# Fitting a helical minibinder to a Tenacibaculum response regulator

The site on this Tenacibaculum response regulator transcription factor posed a problem of mixed chemistry. Leucine, isoleucine and methionine lay among acidic side chains on a helix, beside a histidine-bearing loop, so a binder had to cover greasy surface without stranding the neighboring charges. All structures and outcomes here were computed, and none was tested experimentally.

Target sequence: MTKNNTMTTFIVEDQLIVSEEIKMIMEDLNYEVLGSTKSWETAFEKISSLKPDILLLDIRINEDKDGIMLAKEILKIYTPYIFFLTAYADKKTIKRAQDVKPNGYIIKPIHQKSLFAALEMGINTVNPNANANTTKNLFSVREIEVINYISKGLTEDQIANKLFISNHTVKSHKKNIFKKSNVSSVVELTVFALKNQLI

Starting binder, 76 residues: MTEEEELAMERIRRFARLIGKMMKELEESGKDDEAFRRVKRKAEELKRAAKSGSISLEKLVKEMQELLKEMEKEMQ

Here is the predicted structure of the unmutated complex.
Amino acid sequence: MTKNNTMTTFIVEDQLIVSEEIKMIMEDLNYEVLGSTKSWETAFEKISSLKPDILLLDIRINEDKDGIMLAKEILKIYTPYIFFLTAYADKKTIKRAQDVKPNGYIIKPIHQKSLFAALEMGINTVNPNANANTTKNLFSVREIEVINYISKGLTEDQIANKLFISNHTVKSHKKNIFKKSNVSSVVELTVFALKNQLI
Amino acid sequence: MTEEEELAMERIRRFARLIGKMMKELEESGKDDEAFRRVKRKAEELKRAAKSGSISLEKLVKEMQELLKEMEKEMQ
Repeated sequence: MTKNNTMTTFIVEDQLIVSEEIKMIMEDLNYEVLGSTKSWETAFEKISSLKPDILLLDIRINEDKDGIMLAKEILKIYTPYIFFLTAYADKKTIKRAQDVKPNGYIIKPIHQKSLFAALEMGINTVNPNANANTTKNLFSVREIEVINYISKGLTEDQIANKLFISNHTVKSHKKNIFKKSNVSSVVELTVFALKNQLI
Repeated sequence: MTEEEELAMERIRRFARLIGKMMKELEESGKDDEAFRRVKRKAEELKRAAKSGSISLEKLVKEMQELLKEMEKEMQ
């Protein structure tokens, strides 16, 4: 097999071991990693020159310049696939990141299955924000309520008490919610729900 | 196997590959000082602990991370 069809990647991450983990996963998934750096300025220079197909950007690079700012500056030059790396799914930060219209979010620590799923969805999806109103129609009013409580960290018993339904019914809603959203964790569900304006 | 255990196993495999790669680079540099010998001994100790099951997955991940940080310093 030739590398002519191999998509290229650049990683911006301040922890060397995390960047090496991501590099290993990307290479195992048959992507080429052109480089990595922890420096916002070096990232801008190298990305502008190399024009990688895929950017994996830690949101937190340094105190004054973050990965969201980097993505905005790069988008003035060309249109890569952009994935944000985040350890924290705080609502304010994710809303700010949405202005970039990133192709996906990847929650640290990096699980190979999660990285693969994010890449497949983000690269094969033409307009992720175009489906926001349609995505609301996937979920019942009750499911939206359950999503909201899950994102707040309530247990199944607490949700059952809040909604005056059985624990079994909450488990059924939760199962359907994860199936419909195609995510595998509460953090991913929270990001999905915010991205699609369900909460 | 839990999602936490699955992640730990993935990281252990990746860290083992990275330790092997960095050890080879250190050996090829011709460096054979006390720090290098300590790193090599620690790597062997972690390998034995992992095989014997005397170390939890969580602790093994942490110990391998610390070893990798030490190896990174030795390569600078």

The binder laid its first helix across the site, with support from its third. Mutations always refer to the binder, and the starting design was the first running best.

## 1. E3->D + K21->S + E72->Q

E3 grazed target S184, K21 sat near the like charge of target K23, and E72 packed against target L16. When these mutations were introduced, predicted binding was greatly weakened. No reliable pose emerged, so any relief from lysine repulsion could not be assessed, and the starting design stayed.

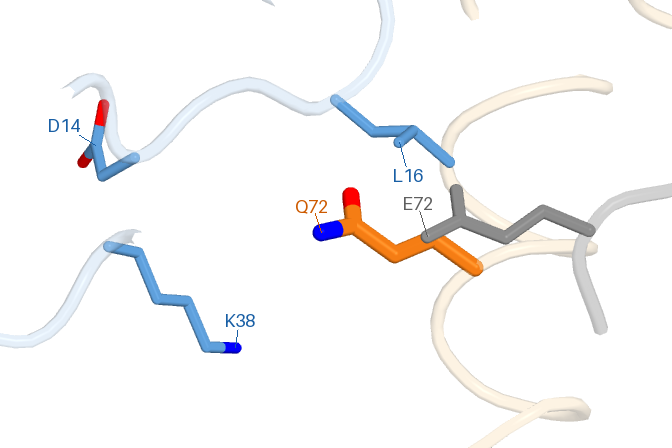
E72->Q near target D14, L16 and K38, with the old side chain gray, the new one orange and target residues blue. Dashes in these pictures mark polar contacts in a single prediction; the discussion ignores those that don't recur across predictions.

## 2. R14->Y + E25->Q + E74->M

R14 lay against target E21, M24 and I25, forming a salt bridge with E21 and a hydrogen bond to the target's I110 backbone. E25 and E74 had no steady contacts. The thing to know about this candidate is that it left the predicted interaction about the same.

Y14 packed on target M24, I25 and D28 and hydrogen-bonded to D28 and Q112, while binder L7 and F15 lost packing. Gains and losses may have cancelled, and the mutations were not kept.

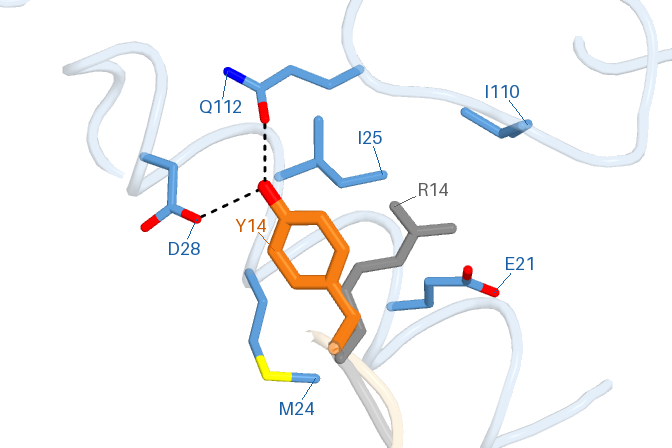
R14->Y among target E21, M24, I25, D28, I110 and Q112.

## 3. L7->I + F15->L + M22->W + K59->R

L7 touched target P109 and H111, and F15 touched target I17 and E21, whereas M22 and K59 had no steady partners. Under these mutations, the modeled interface became much stronger, and this candidate became the running best.

W22 now reached target L16 and I17, while I7 kept only H111 and L15 only E21. Binder K21 gained a salt bridge to target E20, and E10 and R17 added packing, although E6 lost its bridge to target K113. Covering hydrophobic surface with the large indole was a plausible source of the gain, but no candidate isolated it.

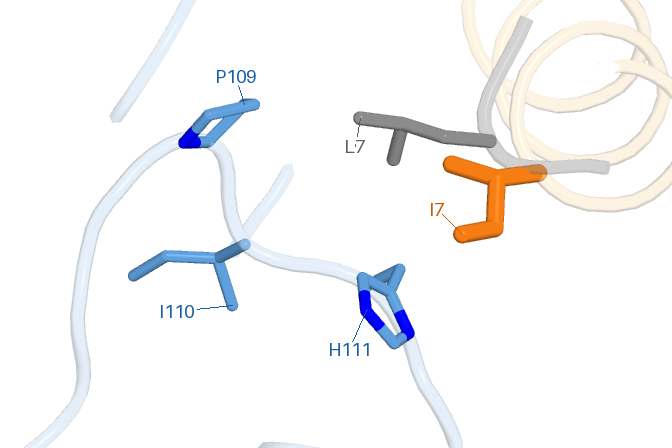
L7->I beside target P109, I110 and H111.

## 4. I7->V + L15->M + K69->R + E72->Q

I7 rested on target H111, L15 on E21 and E72 on L16, with K69 brushing target I17. This variant's predicted engagement with the target faded sharply. It had no dependable pose, leaving unexplained why such conservative substitutions cost so much together.

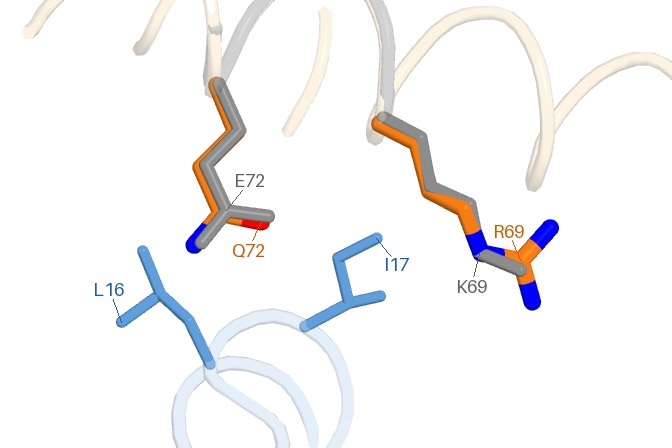
E72->Q and K69->R near target L16 and I17, overlaid on the earlier pose.

## 5. I7->A + E10->F + L18->N + K69->H

E10 packed on target H111 and Q112 and hydrogen-bonded to the Q112 backbone, while L18 covered target E20 and M24. I7 and K69 met target H111 and, faintly, I17. Modeling suggested that the binder lost much of its affinity.

The pose was uncertain. Phenylalanine cannot replace a carboxylate's hydrogen bond, and asparagine is a poor partner for methionine, so either could have contributed.

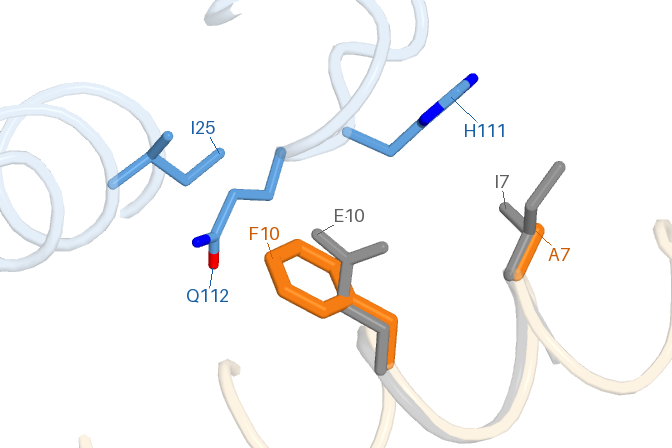
E10->F and I7->A near target I25, H111 and Q112, overlaid on the earlier pose.

## 6. I7->A + Q65->I + L68->F

I7 lay on target H111, and on the third helix L68 packed against target I17, which Q65 only grazed. With these mutations in the running best, predicted binding was much weaker.

The binder shifted. I65 packed on target I17 and F68 moved to L16 and E20, but A7 scarcely reached H111. Binder E10 lost its hold on target Q112, and K21 traded target E20 for E27. The new packing seemed a poor exchange for the grip on the loop.

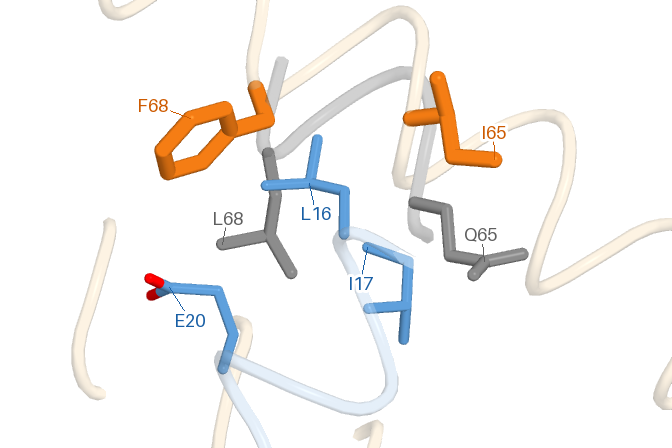
L68->F and Q65->I near target L16, I17 and E20, with the old binder overlaid on the new pose.

## 7. E10->P + R11->E + R17->M + L18->F

E10 held the target's Q112 backbone, R11 and R17 formed salt bridges with target E21 and D28, and L18 covered target E20 and M24. This set greatly weakened the predicted interaction.

No convincing pose remained. Proline probably disturbed the helix, while both bridging arginines were gone and one had become an acid facing an acid.

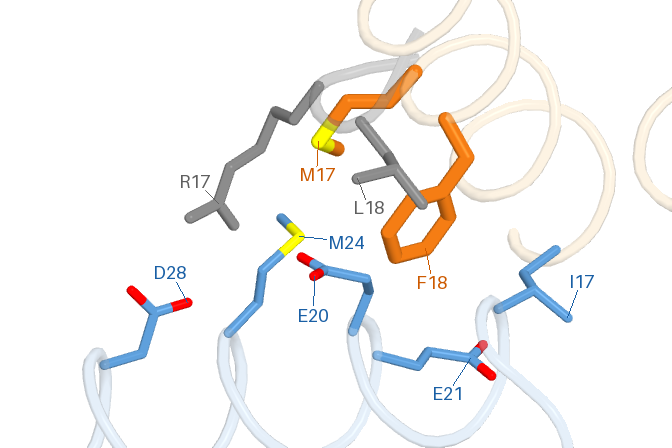
L18->F and R17->M near target I17, E20, E21, M24 and D28.

## 8. I7->V + L15->I + L68->A

These residues packed on target H111, E21 and I17, respectively. Under the mutations, the computed interface became far weaker. The binder found no settled pose, perhaps because two side chains shrank and the third branched closer to the backbone, spoiling the fit.

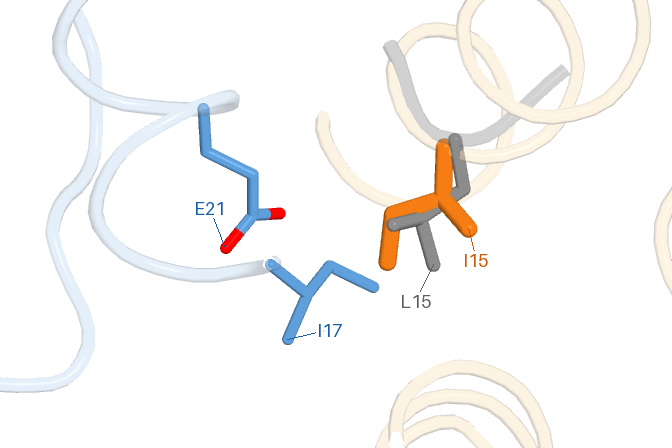
L15->I near target I17 and E21.

## 9. I7->L + M9->E + L15->K + R59->K

I7 contacted target H111 and L15 contacted target E21, while M9 and R59 had no steady partners. The variant's engagement was predicted to fall steeply. Lysine might have paired with target E21, but without a trustworthy pose there was no evidence that it did, or of which mutation was responsible.

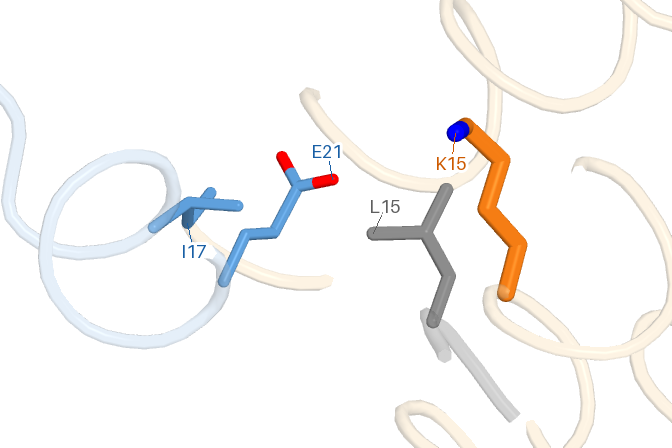
L15->K near target I17 and E21, overlaid on the earlier pose.

## 10. E10->D + R17->A + L68->R + E72->D

E10 gripped target H111 and Q112, R17 met target M24 and D28, and L68 and E72 packed on target I17 and L16. Modeling suggested a large loss of affinity.

D10 barely reached the loop, A17 had no salt bridge, and D72 lost steady contact. R68 lay on target L16, which binder W22 no longer touched. Reach probably mattered, since both aspartates kept the charge yet gave up contacts.

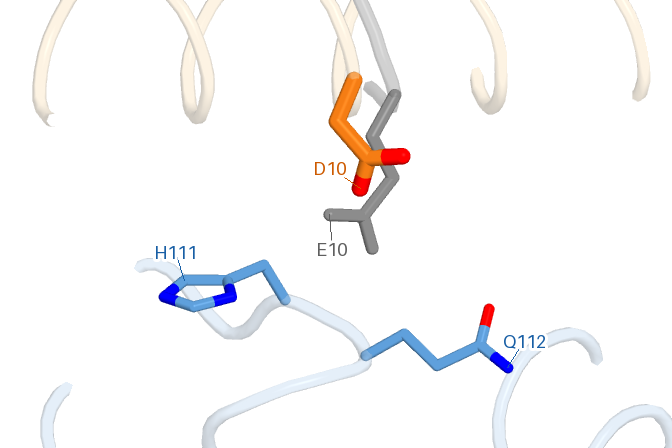
E10->D beside target H111 and Q112.

## 11. I7->L + E10->H + R17->K + K69->Y

I7 and E10 shared target H111, with E10 also bonded to Q112. R17 bridged to target D28, and K69 skimmed target I17. When these mutations were introduced, predicted binding dropped heavily.

L7 and Y69 contacted much what their predecessors had, but H10 disengaged and binder R14 lost its bond to the target's I110 backbone. K17 kept target M24 without the salt bridge, suggesting that positive charge alone could not replace arginine's longer reach.

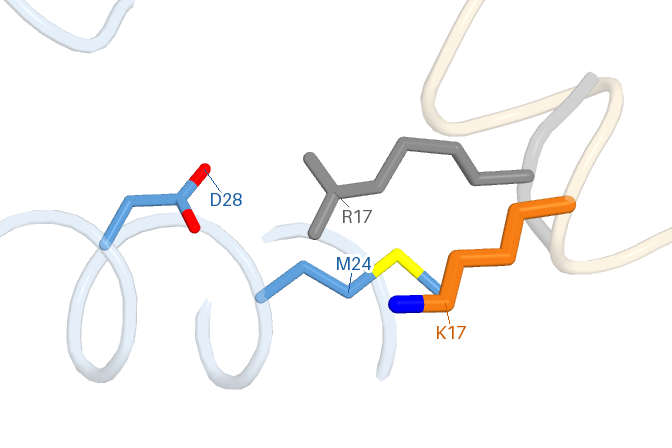
R17->K beside target M24 and D28.

## 12. I7->T + K21->R + K69->W

I7 touched target H111, K21 paired with target E20 close to K23, and K69 lightly met target I17. These mutations markedly weakened the modeled interaction.

T7 still touched target H111, W69 packed on I17, and R21 lay on M24 without the E20 bridge. Losing that bridge may have hurt, but the contacts did not fully explain so large a drop.

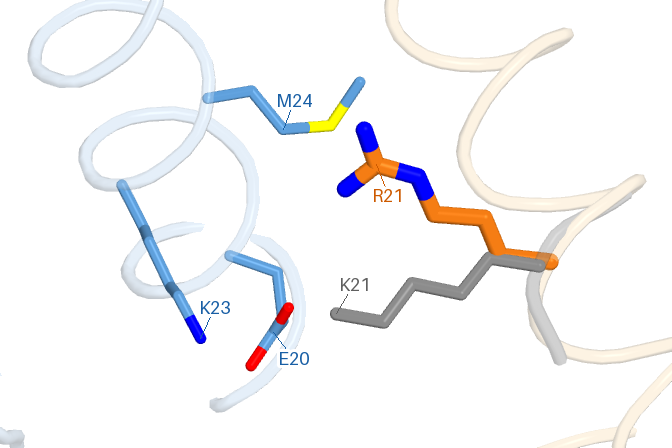
K21->R near target E20, K23 and M24.

## 13. R14->Y + A50->S + E74->M

R14 still packed on target E21, M24 and I25, bridging to E21 and bonding to the I110 backbone. A50 and E74 made no steady contacts. Under these mutations, the predicted interface became stronger, and all were carried into the new running best.

Y14 covered target M24, I25 and D28 and hydrogen-bonded to D28, while S50 and M74 had no steady partners. A ring tipped with a hydroxyl plausibly suited this greasy patch edged by an acid. Candidate 2 had the same tyrosine without a net gain, so the background or the accompanying mutations probably mattered too.

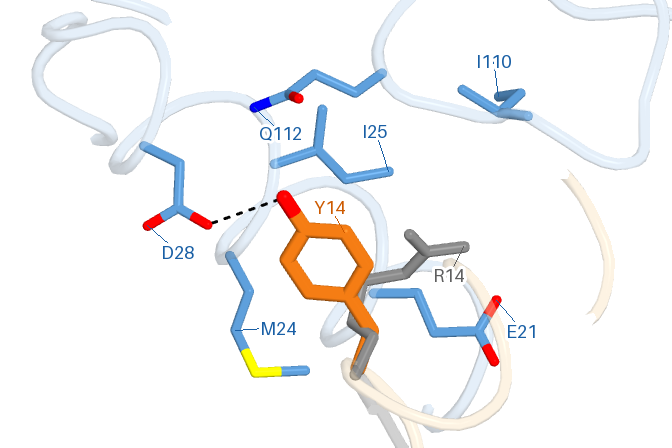
R14->Y among target E21, M24, I25, D28, I110 and Q112.

## 14. L18->F + K69->R + E72->A

L18 now spanned target I17, E20 and M24, while K69 brushed I17 and E72 rested on L16. This variant's computed engagement faded badly, leaving no credible pose. Phenylalanine may have crowded the center of the interface, as it could have in candidate 7, and alanine offered little to cover target L16.

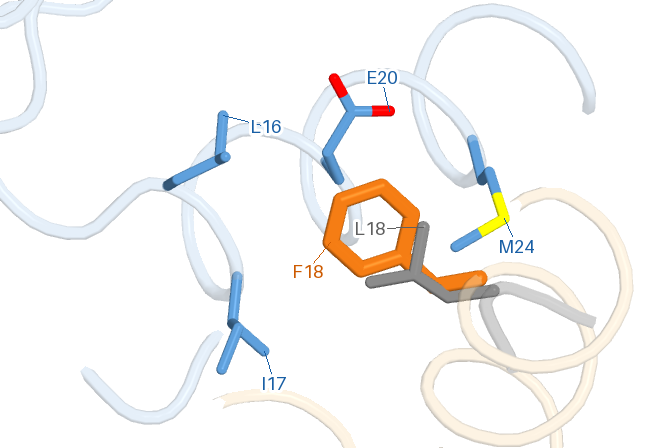
L18->F near target L16, I17, E20 and M24, overlaid on the earlier pose.

## 15. Y14->F + R17->M + E72->R

Y14 and R17 both packed on target M24 and held D28, while E72 touched target L16. Modeling suggested that much of the affinity was lost. The pose was unresolved, but neither phenylalanine nor methionine could supply the polar bonds to target D28, a likely contributor.

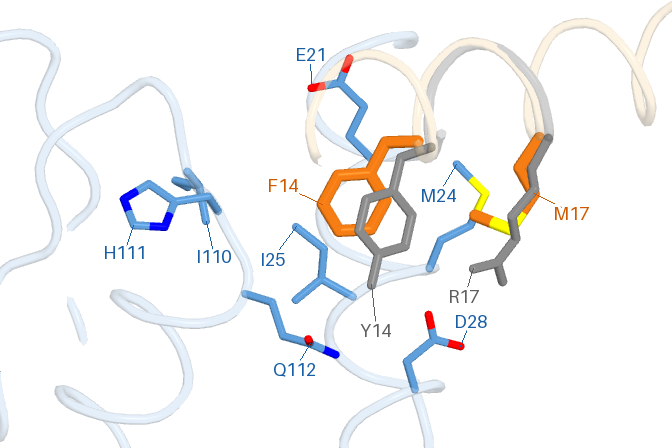
Y14->F and R17->M near target M24, I25 and D28, overlaid on the earlier pose.

## 16. E10->P + Y14->H + L15->I

E10 bonded to the target's Q112 backbone, Y14 bonded to target D28, and L15 packed on target E21. With these mutations, predicted binding was severely weakened and no firm pose appeared. Proline again threatened the helix, and histidine may have been too short to replace tyrosine.

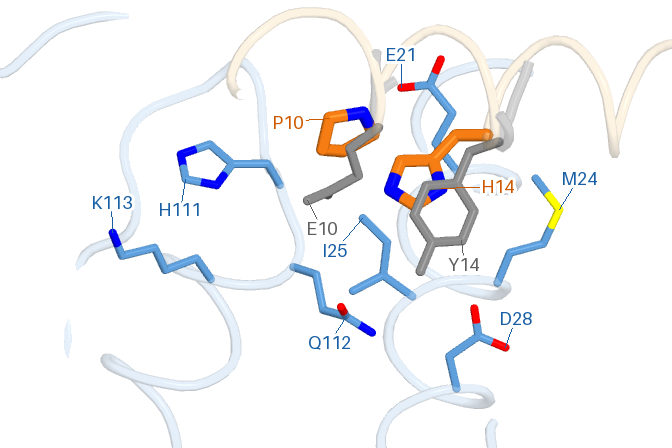
Y14->H and E10->P near target D28, H111 and Q112, overlaid on the earlier pose.

## The resulting design and the site's preferences

Candidate 13 was the best overall, with a confidently modeled interface and predicted binding far better than at the start. It carried L7->I + R14->Y + F15->L + M22->W + A50->S + K59->R + E74->M.

Final sequence: MTEEEEIAMERIRYLARLIGKWMKELEESGKDDEAFRRVKRKAEELKRASKSGSISLERLVKEMQELLKEMEKMMQ

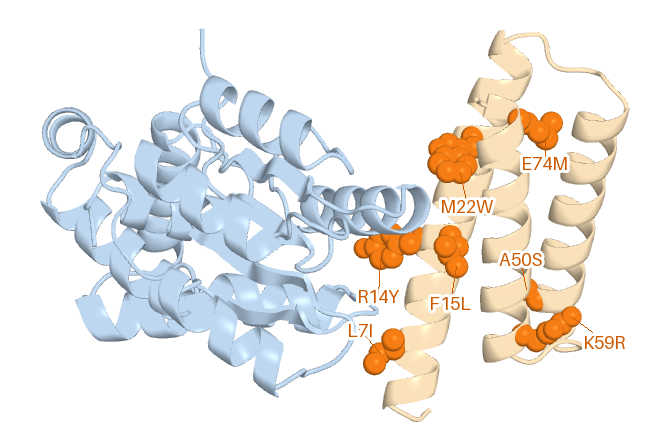
The final complex, with the target pale blue, the binder pale orange and side chains that differ from the start as orange spheres.

Because mutations always came in groups, the preferences at single positions remained inferences. The predictions favored hydrophobic cover along the target helix: binder W22 over target L16 and I17, L18 across I17, E20 and M24, L68 on I17, and L15 against E21. At the ends of the site, they favored I7 on target H111 and E72 on target L16.

They also favored polar groups with enough reach. Binder E10 met the target's Q112 backbone, R11 paired with target E21, K21 with target E20, and R17 and Y14 shared target D28. The modeled results argued against shortening these side chains, removing their bonding groups, putting proline in the first helix, or adding aromatic bulk at binder positions 18 and 68.